Designing a minibinder against a bacterial DUF1436 protein

The target is a bacterial protein containing a DUF1436 domain. The site of interest spans several loops, parts of neighboring strands and a helical stretch, and the binder is an 82-residue miniprotein built from helices and strands.

Target sequence: MSEVTRGYWAAVVCNADFICVDTFSGYRGGDRRDPKGKQHLLSPEANDLELGEAVVDALAHSRWILPSRREGSTYPEGVEFDMSLYDYKANYPLWVNALMERYGYKNKRALFKNMKNVSIESKNGILTLIPTHHAKLEAWEGVVEEARVVIPATSSPEEIGAALRLALSRCT

Starting binder: MDLIEYLKSIRKRGKITQEEMIKLIQLISESEDIDIEYLRSGNRYEFKLKTKDGKLFAIFIVADDDGDFSFSVSYVDFDFDR

Here is the predicted structure of the unmutated complex.
Amino acid sequence: MSEVTRGYWAAVVCNADFICVDTFSGYRGGDRRDPKGKQHLLSPEANDLELGEAVVDALAHSRWILPSRREGSTYPEGVEFDMSLYDYKANYPLWVNALMERYGYKNKRALFKNMKNVSIESKNGILTLIPTHHAKLEAWEGVVEEARVVIPATSSPEEIGAALRLALSRCT
Amino acid sequence: MDLIEYLKSIRKRGKITQEEMIKLIQLISESEDIDIEYLRSGNRYEFKLKTKDGKLFAIFIVADDDGDFSFSVSYVDFDFDR
Repeated sequence: MSEVTRGYWAAVVCNADFICVDTFSGYRGGDRRDPKGKQHLLSPEANDLELGEAVVDALAHSRWILPSRREGSTYPEGVEFDMSLYDYKANYPLWVNALMERYGYKNKRALFKNMKNVSIESKNGILTLIPTHHAKLEAWEGVVEEARVVIPATSSPEEIGAALRLALSRCT
Repeated sequence: MDLIEYLKSIRKRGKITQEEMIKLIQLISESEDIDIEYLRSGNRYEFKLKTKDGKLFAIFIVADDDGDFSFSVSYVDFDFDR
């Protein structure tokens, strides 16, 4: 009896100064940036191989995580529990502040200016790259489903990098 | 407490705490009878849920500058007060 399929997640943000590939972790009810995962900071000019290798590595470190074990519940093999993944008040500002310090931004407006965001899911042998619309300074919305880039999870790093470039080109 | 009961307990408020958001996510994640579409993006979180009996609803959560979360629920065929 198959119930919950394990997913692996990452996200990519891109502005004029960098491409950042981060591991995301979670469960079927959502995923979020994992501070214990991988972060790759690349030139905006990175080639497809560099991009694809970063995505593969970030996805490989994705954890299957819930906040806590509930009494009386059973969970699939491989599920972990880590409340710290869900500490939004700590984790998000730390990520923002680290990038601002690394690249010398004076404020969040400079960091987020023209930032593109691509969500990535690997599940059921399929890799889905989801372009987004930059709706607010720090928020992105989904775009039409037809804009998603869908390739086999077994695609080569170069193919994955090309798929990421395509997804980034569809961000608005 | 199940997902629907929990949503009823918090739905009239325009904001929720981080602890309440975490509990909501855990309940959504463990609800085997629900199809879930989740979009995470910056400080905004959106869940689109479809129950097995065909009811649809959406949950929108936006983190604010103070670390609290603006919270709303919309649905087509479900009234949390009934």

All structures and binding outcomes here come from computation, and none has been measured. Each design makes a substitution in the incumbent, the best binder so far, and is compared with it.

1. G42M, when placed in the incumbent, is predicted to shift binding unfavorably. The binder's loop glycine only grazes the target, whereas methionine packs on target W95 and W140. However, binder Y38 loses its contacts with target G30 and D31, suggesting that a side chain here disturbs the fit nearby. The starting binder stays.

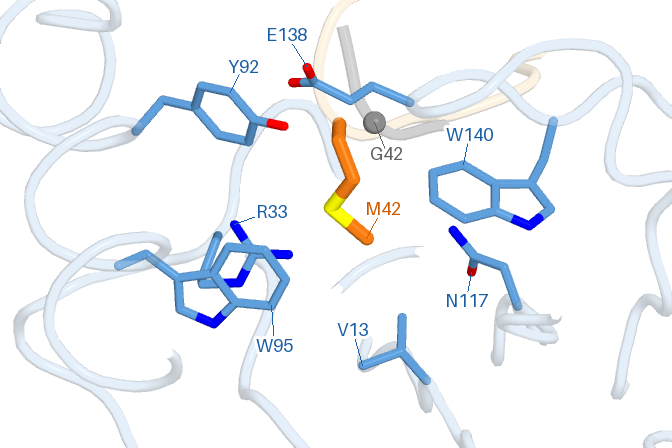
G42M near target W95 and W140, with the old side chain gray, the new one orange and target residues blue. These views use one predicted model apiece and draw its polar contacts as dashes; some don't hold up in repeat predictions, and the text doesn't count them.

2. Applied to this binder, L39R is predicted to be neutral. On the first strand, leucine rests against target E141, while arginine lies along target I130 and R148, bringing like charges together. Binder E37 loses its salt bridge to that arginine, but binder Y38 gains a hydrogen bond. Gains and losses may cancel, and leucine is kept.

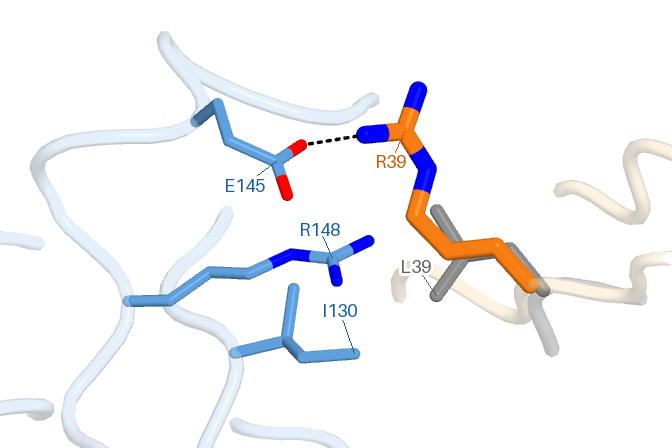
L39R with target I130 and R148, the old binder laid onto the new pose.

3. Following R40L, the binder is expected to bind about as strongly as before. This first-strand arginine forms a salt bridge with target D31, hydrogen-bonds to target S119 and the A10 backbone, and packs on target F24. Leucine merely brushes target S119. The arginine stays, but its network apparently brings little net benefit, perhaps because burying a charge is costly.

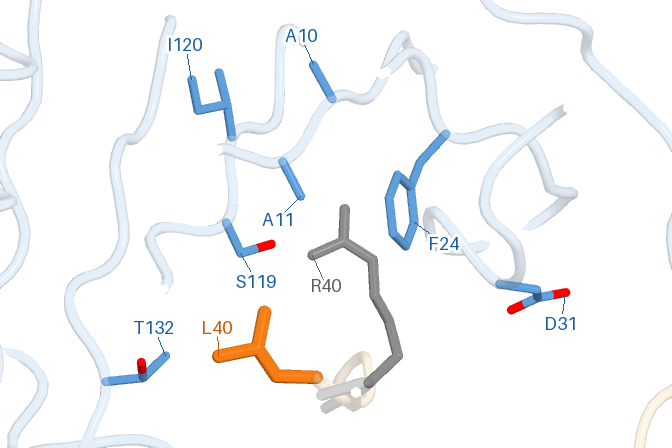
R40L among target A10, F24, D31 and S119.

4. F47D, introduced into the incumbent, shifts predicted binding unfavorably. The second-strand phenylalanine hardly reaches target G29, and aspartate makes no lasting contact. Binder Y38 again lets go of target G30 and D31. The ring may support the binder's own structure in a way a small charged group cannot, and it is retained.

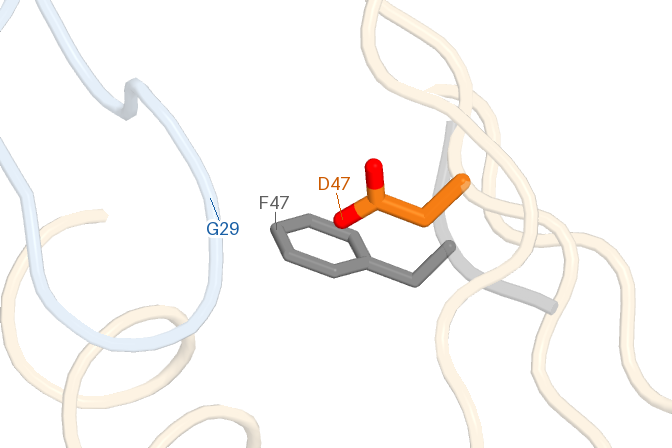
F47D near target G29.

5. In this binder, M21W is predicted to be neutral. Methionine on the second helix packs on target Y88, while the larger tryptophan meets target R32 and the pose shifts. Binder I25 gains packing, but binder E37 and S41 lose their contacts. The bulk seems to be accommodated without profit, so the incumbent stands.

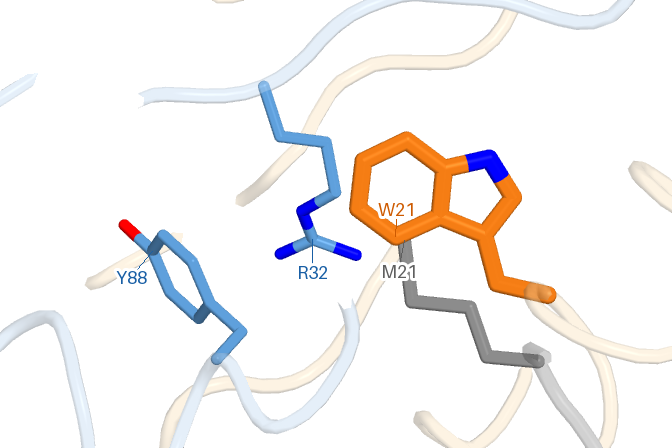
M21W with target R32 and Y88.

6. Following Y45F, the binder is predicted to bind more strongly. Both rings pack from the second strand onto target Y88, so the contacts do not explain the gain. One possibility is that tyrosine's hydroxyl gives up water without finding a good partner. This design becomes the incumbent.

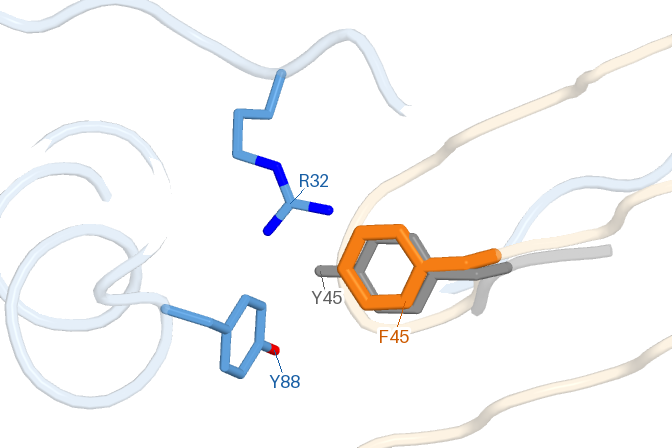
Y45F beside target Y88 and R32.

7. S29D, when placed in the new incumbent, moves predicted binding in the unfavorable direction. Serine on the second helix hydrogen-bonds to the backbone of target G29, and its own backbone bonds to target R28. Aspartate loses these bonds and lies against target Y27 and L66. A carboxylate cannot donate a hydrogen bond and probably suits those nonpolar surfaces poorly. Serine stays.

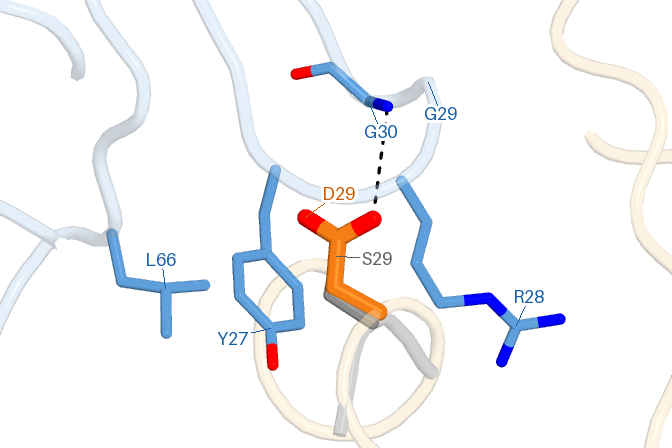
S29D with target Y27, R28, G29 and L66.

8. Applied to the incumbent, S41A is expected to be neutral. Alanine keeps this first-strand position packed on target W140 but gives up serine's hydrogen bond to that residue's backbone. The bond appears dispensable, or is offset by new packing from binder I25 and R44. The substitution is not carried forward.

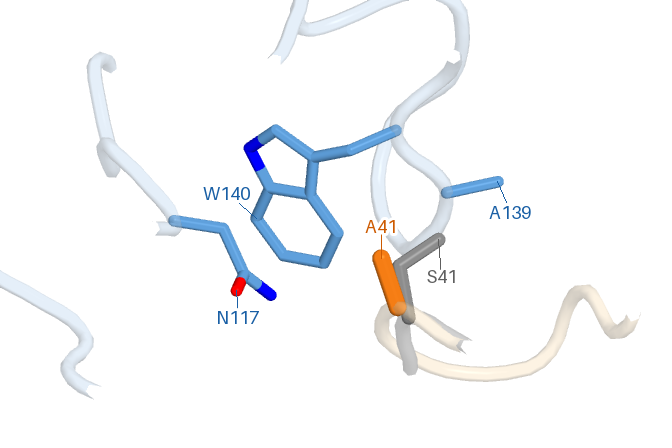
S41A against target W140.

9. After N43Q, predicted binding is about as strong as before. The loop asparagine packs on target E138 and pairs with it backbone to backbone. The longer glutamine preserves this, adds a hydrogen bond to the same glutamate and reaches target Y92. Such bonds may only replace ones made to water, and asparagine remains.

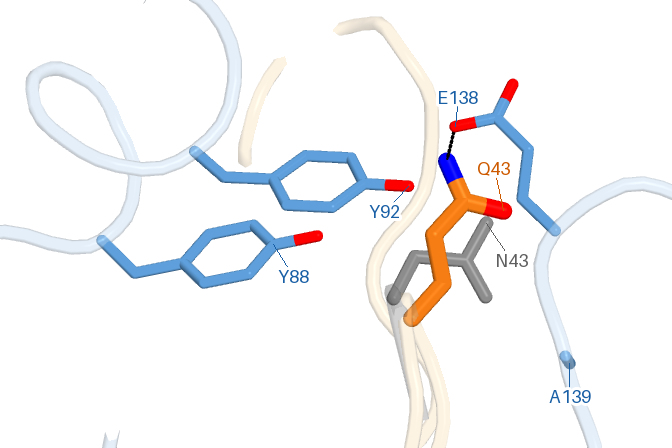
N43Q with target Y92 and E138.

10. R40Q, placed in the incumbent, is predicted to shift binding favorably. Arginine's salt bridge and hydrogen bonds disappear, and glutamine only skims target F24, D31, R32 and Y88. Elsewhere, hydrogen bonds form from binder S29 to the target R28 backbone and from the binder G42 backbone to target Y88. Since leucine gave no gain, shedding the charge seems insufficient; a modest polar side chain may let the neighbors settle better. The incumbent now carries Y45F + R40Q.

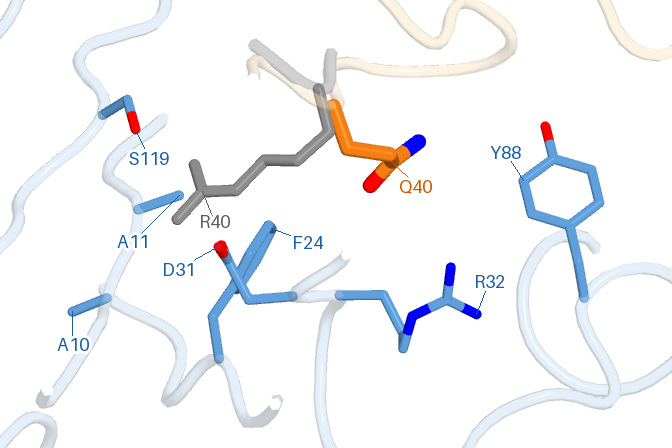
R40Q among target F24, D31, R32 and Y88.

11. Applied to this binder, Y38F is predicted to be detrimental. The first-strand tyrosine lies over target G29, G30 and D31 and hydrogen-bonds to the backbone of the last. Phenylalanine keeps most of the packing but loses the bond. A ring held against this polar backbone may need a hydroxyl to pay its way. Tyrosine is retained.

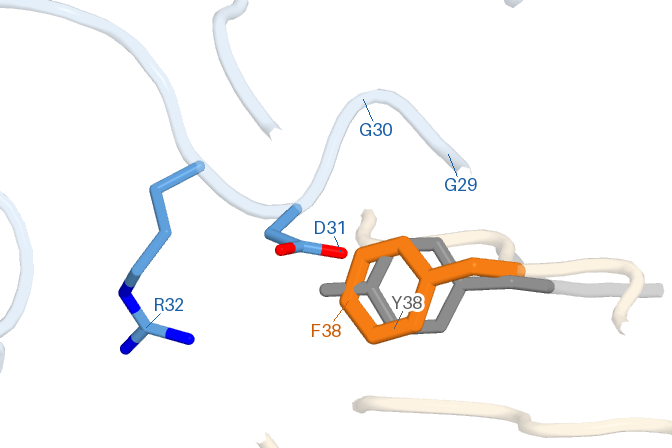
Y38F over target G29, G30 and D31.

12. Following Q40W, the binder is expected to bind more weakly. Tryptophan turns glutamine's glancing contact with target F24 into real packing, but the hydrogen bonds that binder S29 and G42 gained with glutamine are lost. The rigid ring plausibly crowds this part of the strand, and glutamine stays.

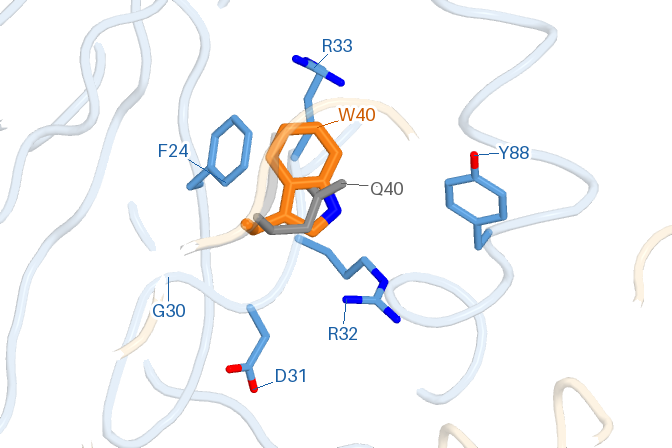
Q40W near target F24, D31 and R32.

13. N43R, when placed in the incumbent, leaves predicted binding about where it was. Arginine keeps the loop's backbone pairing with target E138, adds a salt bridge to it and packs on target Y92. It also approaches the positive target K108, which may cancel the attraction. The incumbent is unchanged.

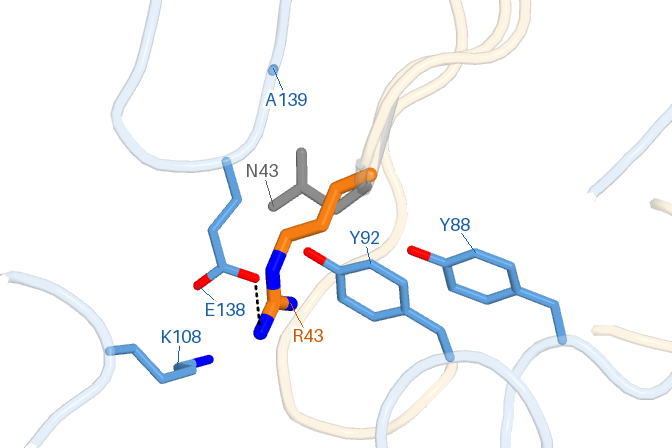
N43R with target Y92, K108 and E138.

14. In this binder, N43Y is predicted to be strongly detrimental. Tyrosine makes the same kinds of contact with target E138 as asparagine, so local contacts do not account for the drop. Farther away, binder Y38 loses target G30 and its bond to the target D31 backbone. The loop may tolerate flexible polar chains better than a stiff ring. Asparagine is kept.

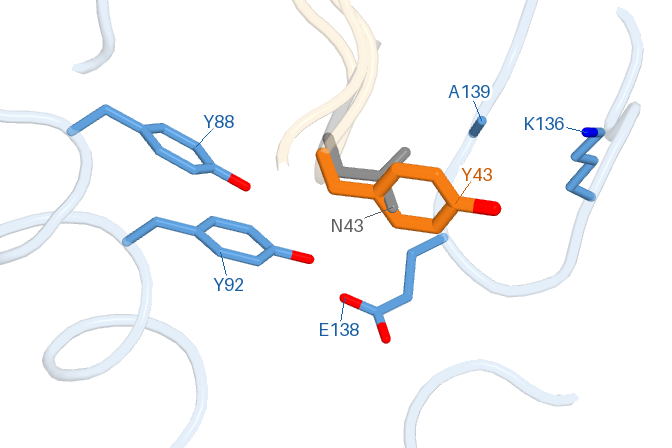
N43Y near target Y92 and E138.

15. After I22A, predicted binding is weaker. From the second helix, isoleucine covers a hydrophobic patch formed by target P67, M83 and Y86. Alanine no longer reaches the methionine, which probably leaves the patch underfilled. Isoleucine stays.

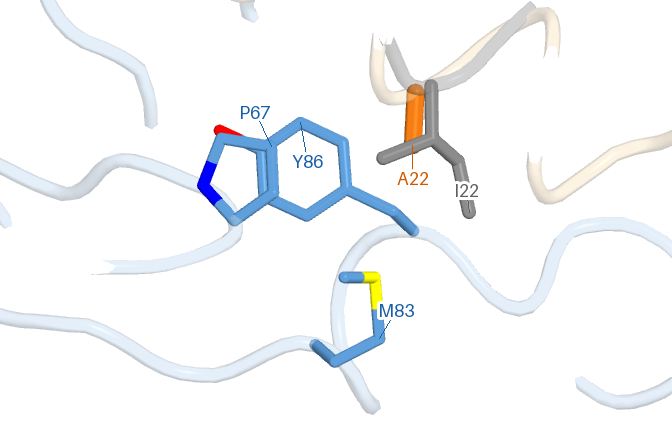
I22A with target P67, M83 and Y86.

16. Y38G, introduced into the incumbent, leaves computed binding roughly unchanged. The ring's packing and its hydrogen bond to the target D31 backbone vanish, but glycine pairs backbone to backbone with target G29. That may compensate in a way phenylalanine did not, so tyrosine is not the only solution here. It nevertheless remains in the incumbent.

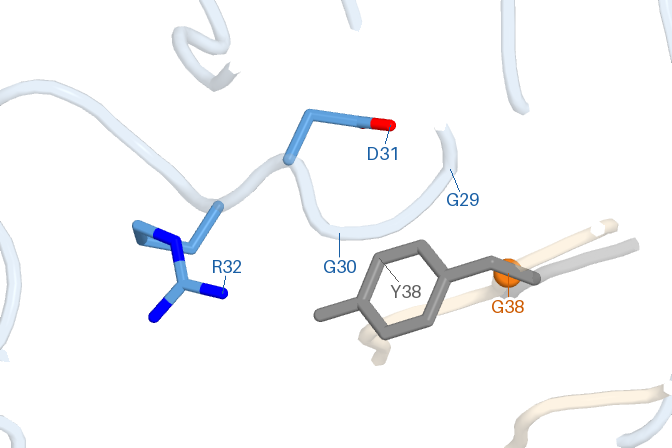
Y38G beside target G29, G30 and D31.

17. Applied to this binder, G42D is predicted to be strongly detrimental. Aspartate forms a salt bridge with target R33, packs on target Y92 and bonds through its backbone to target R32. However, glycine's backbone bond to target Y88 is lost, as is the pairing of binder N43 with target E138. Together with the methionine result, this suggests that the loop needs glycine's small size or backbone freedom. Glycine is retained.

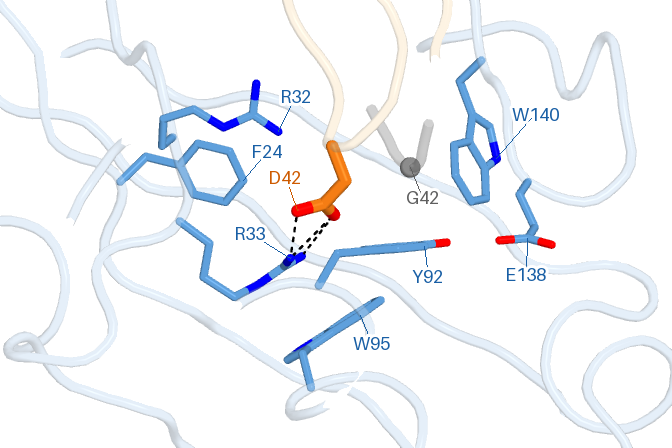
G42D with target R32, R33 and Y92.

18. Following F45Q, the binder is expected to bind about as strongly as before. The second-strand position trades aromatic packing on target Y88 for a hydrogen bond to target R32, which binder Y38 now also engages. Either kind of contact seems to serve, and phenylalanine stays.

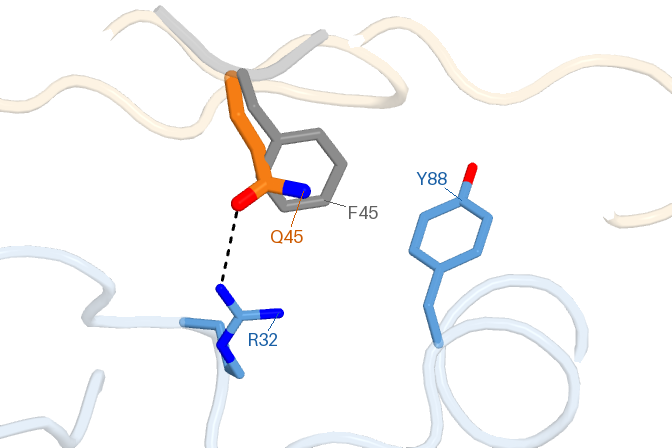
F45Q with target R32 and Y88.

The best design overall is design 10, carrying Y45F + R40Q, and it is predicted to bind far better than the starting binder.

Final binder: MDLIEYLKSIRKRGKITQEEMIKLIQLISESEDIDIEYLQSGNRFEFKLKTKDGKLFAIFIVADDDGDFSFSVSYVDFDFDR

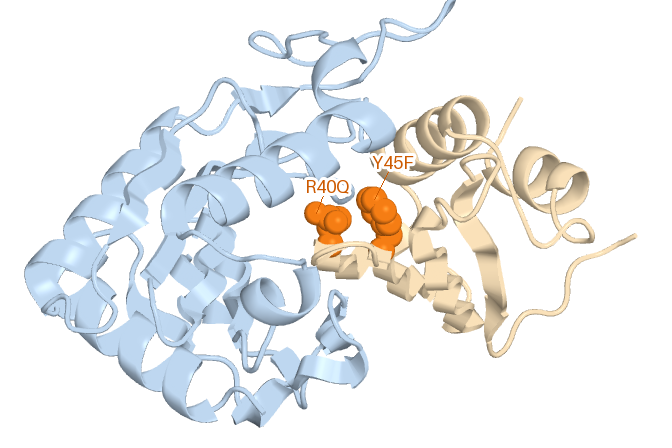
The final complex, with the target pale blue, the binder pale orange and the side chains that differ from the start as orange spheres.

For this target, the predictions favor a helix and a strand edge working together. On the binder's helix, I22 supplies a sizable hydrophobic side chain for target P67, M83 and Y86, and S29 a small hydrogen-bond donor for the backbone of target R28 and G29. Binder Q18, Q26 and E30 add polar contacts with target D87, S68 and R70, respectively, though these positions were never varied.

Along the binder's strands and connecting loop, the predictions favor tyrosine or glycine at 38, glutamine at 40, glycine at 42 and a flexible polar residue at 43 that pairs with target E138. Position 45 does well with phenylalanine against target Y88 or glutamine toward target R32, and phenylalanine is preferred to aspartate at 47. Binder positions 21, 39 and 41 tolerate the alternatives tried.

The predictions disfavor aspartate at binder positions 29, 42 and 47, methionine at 42, alanine at 22, phenylalanine at 38, tryptophan at 40 and tyrosine at 43. A new salt bridge or extra packing is no assurance of better predicted binding, especially when hydrogen bonds to the target's backbone are lost in exchange.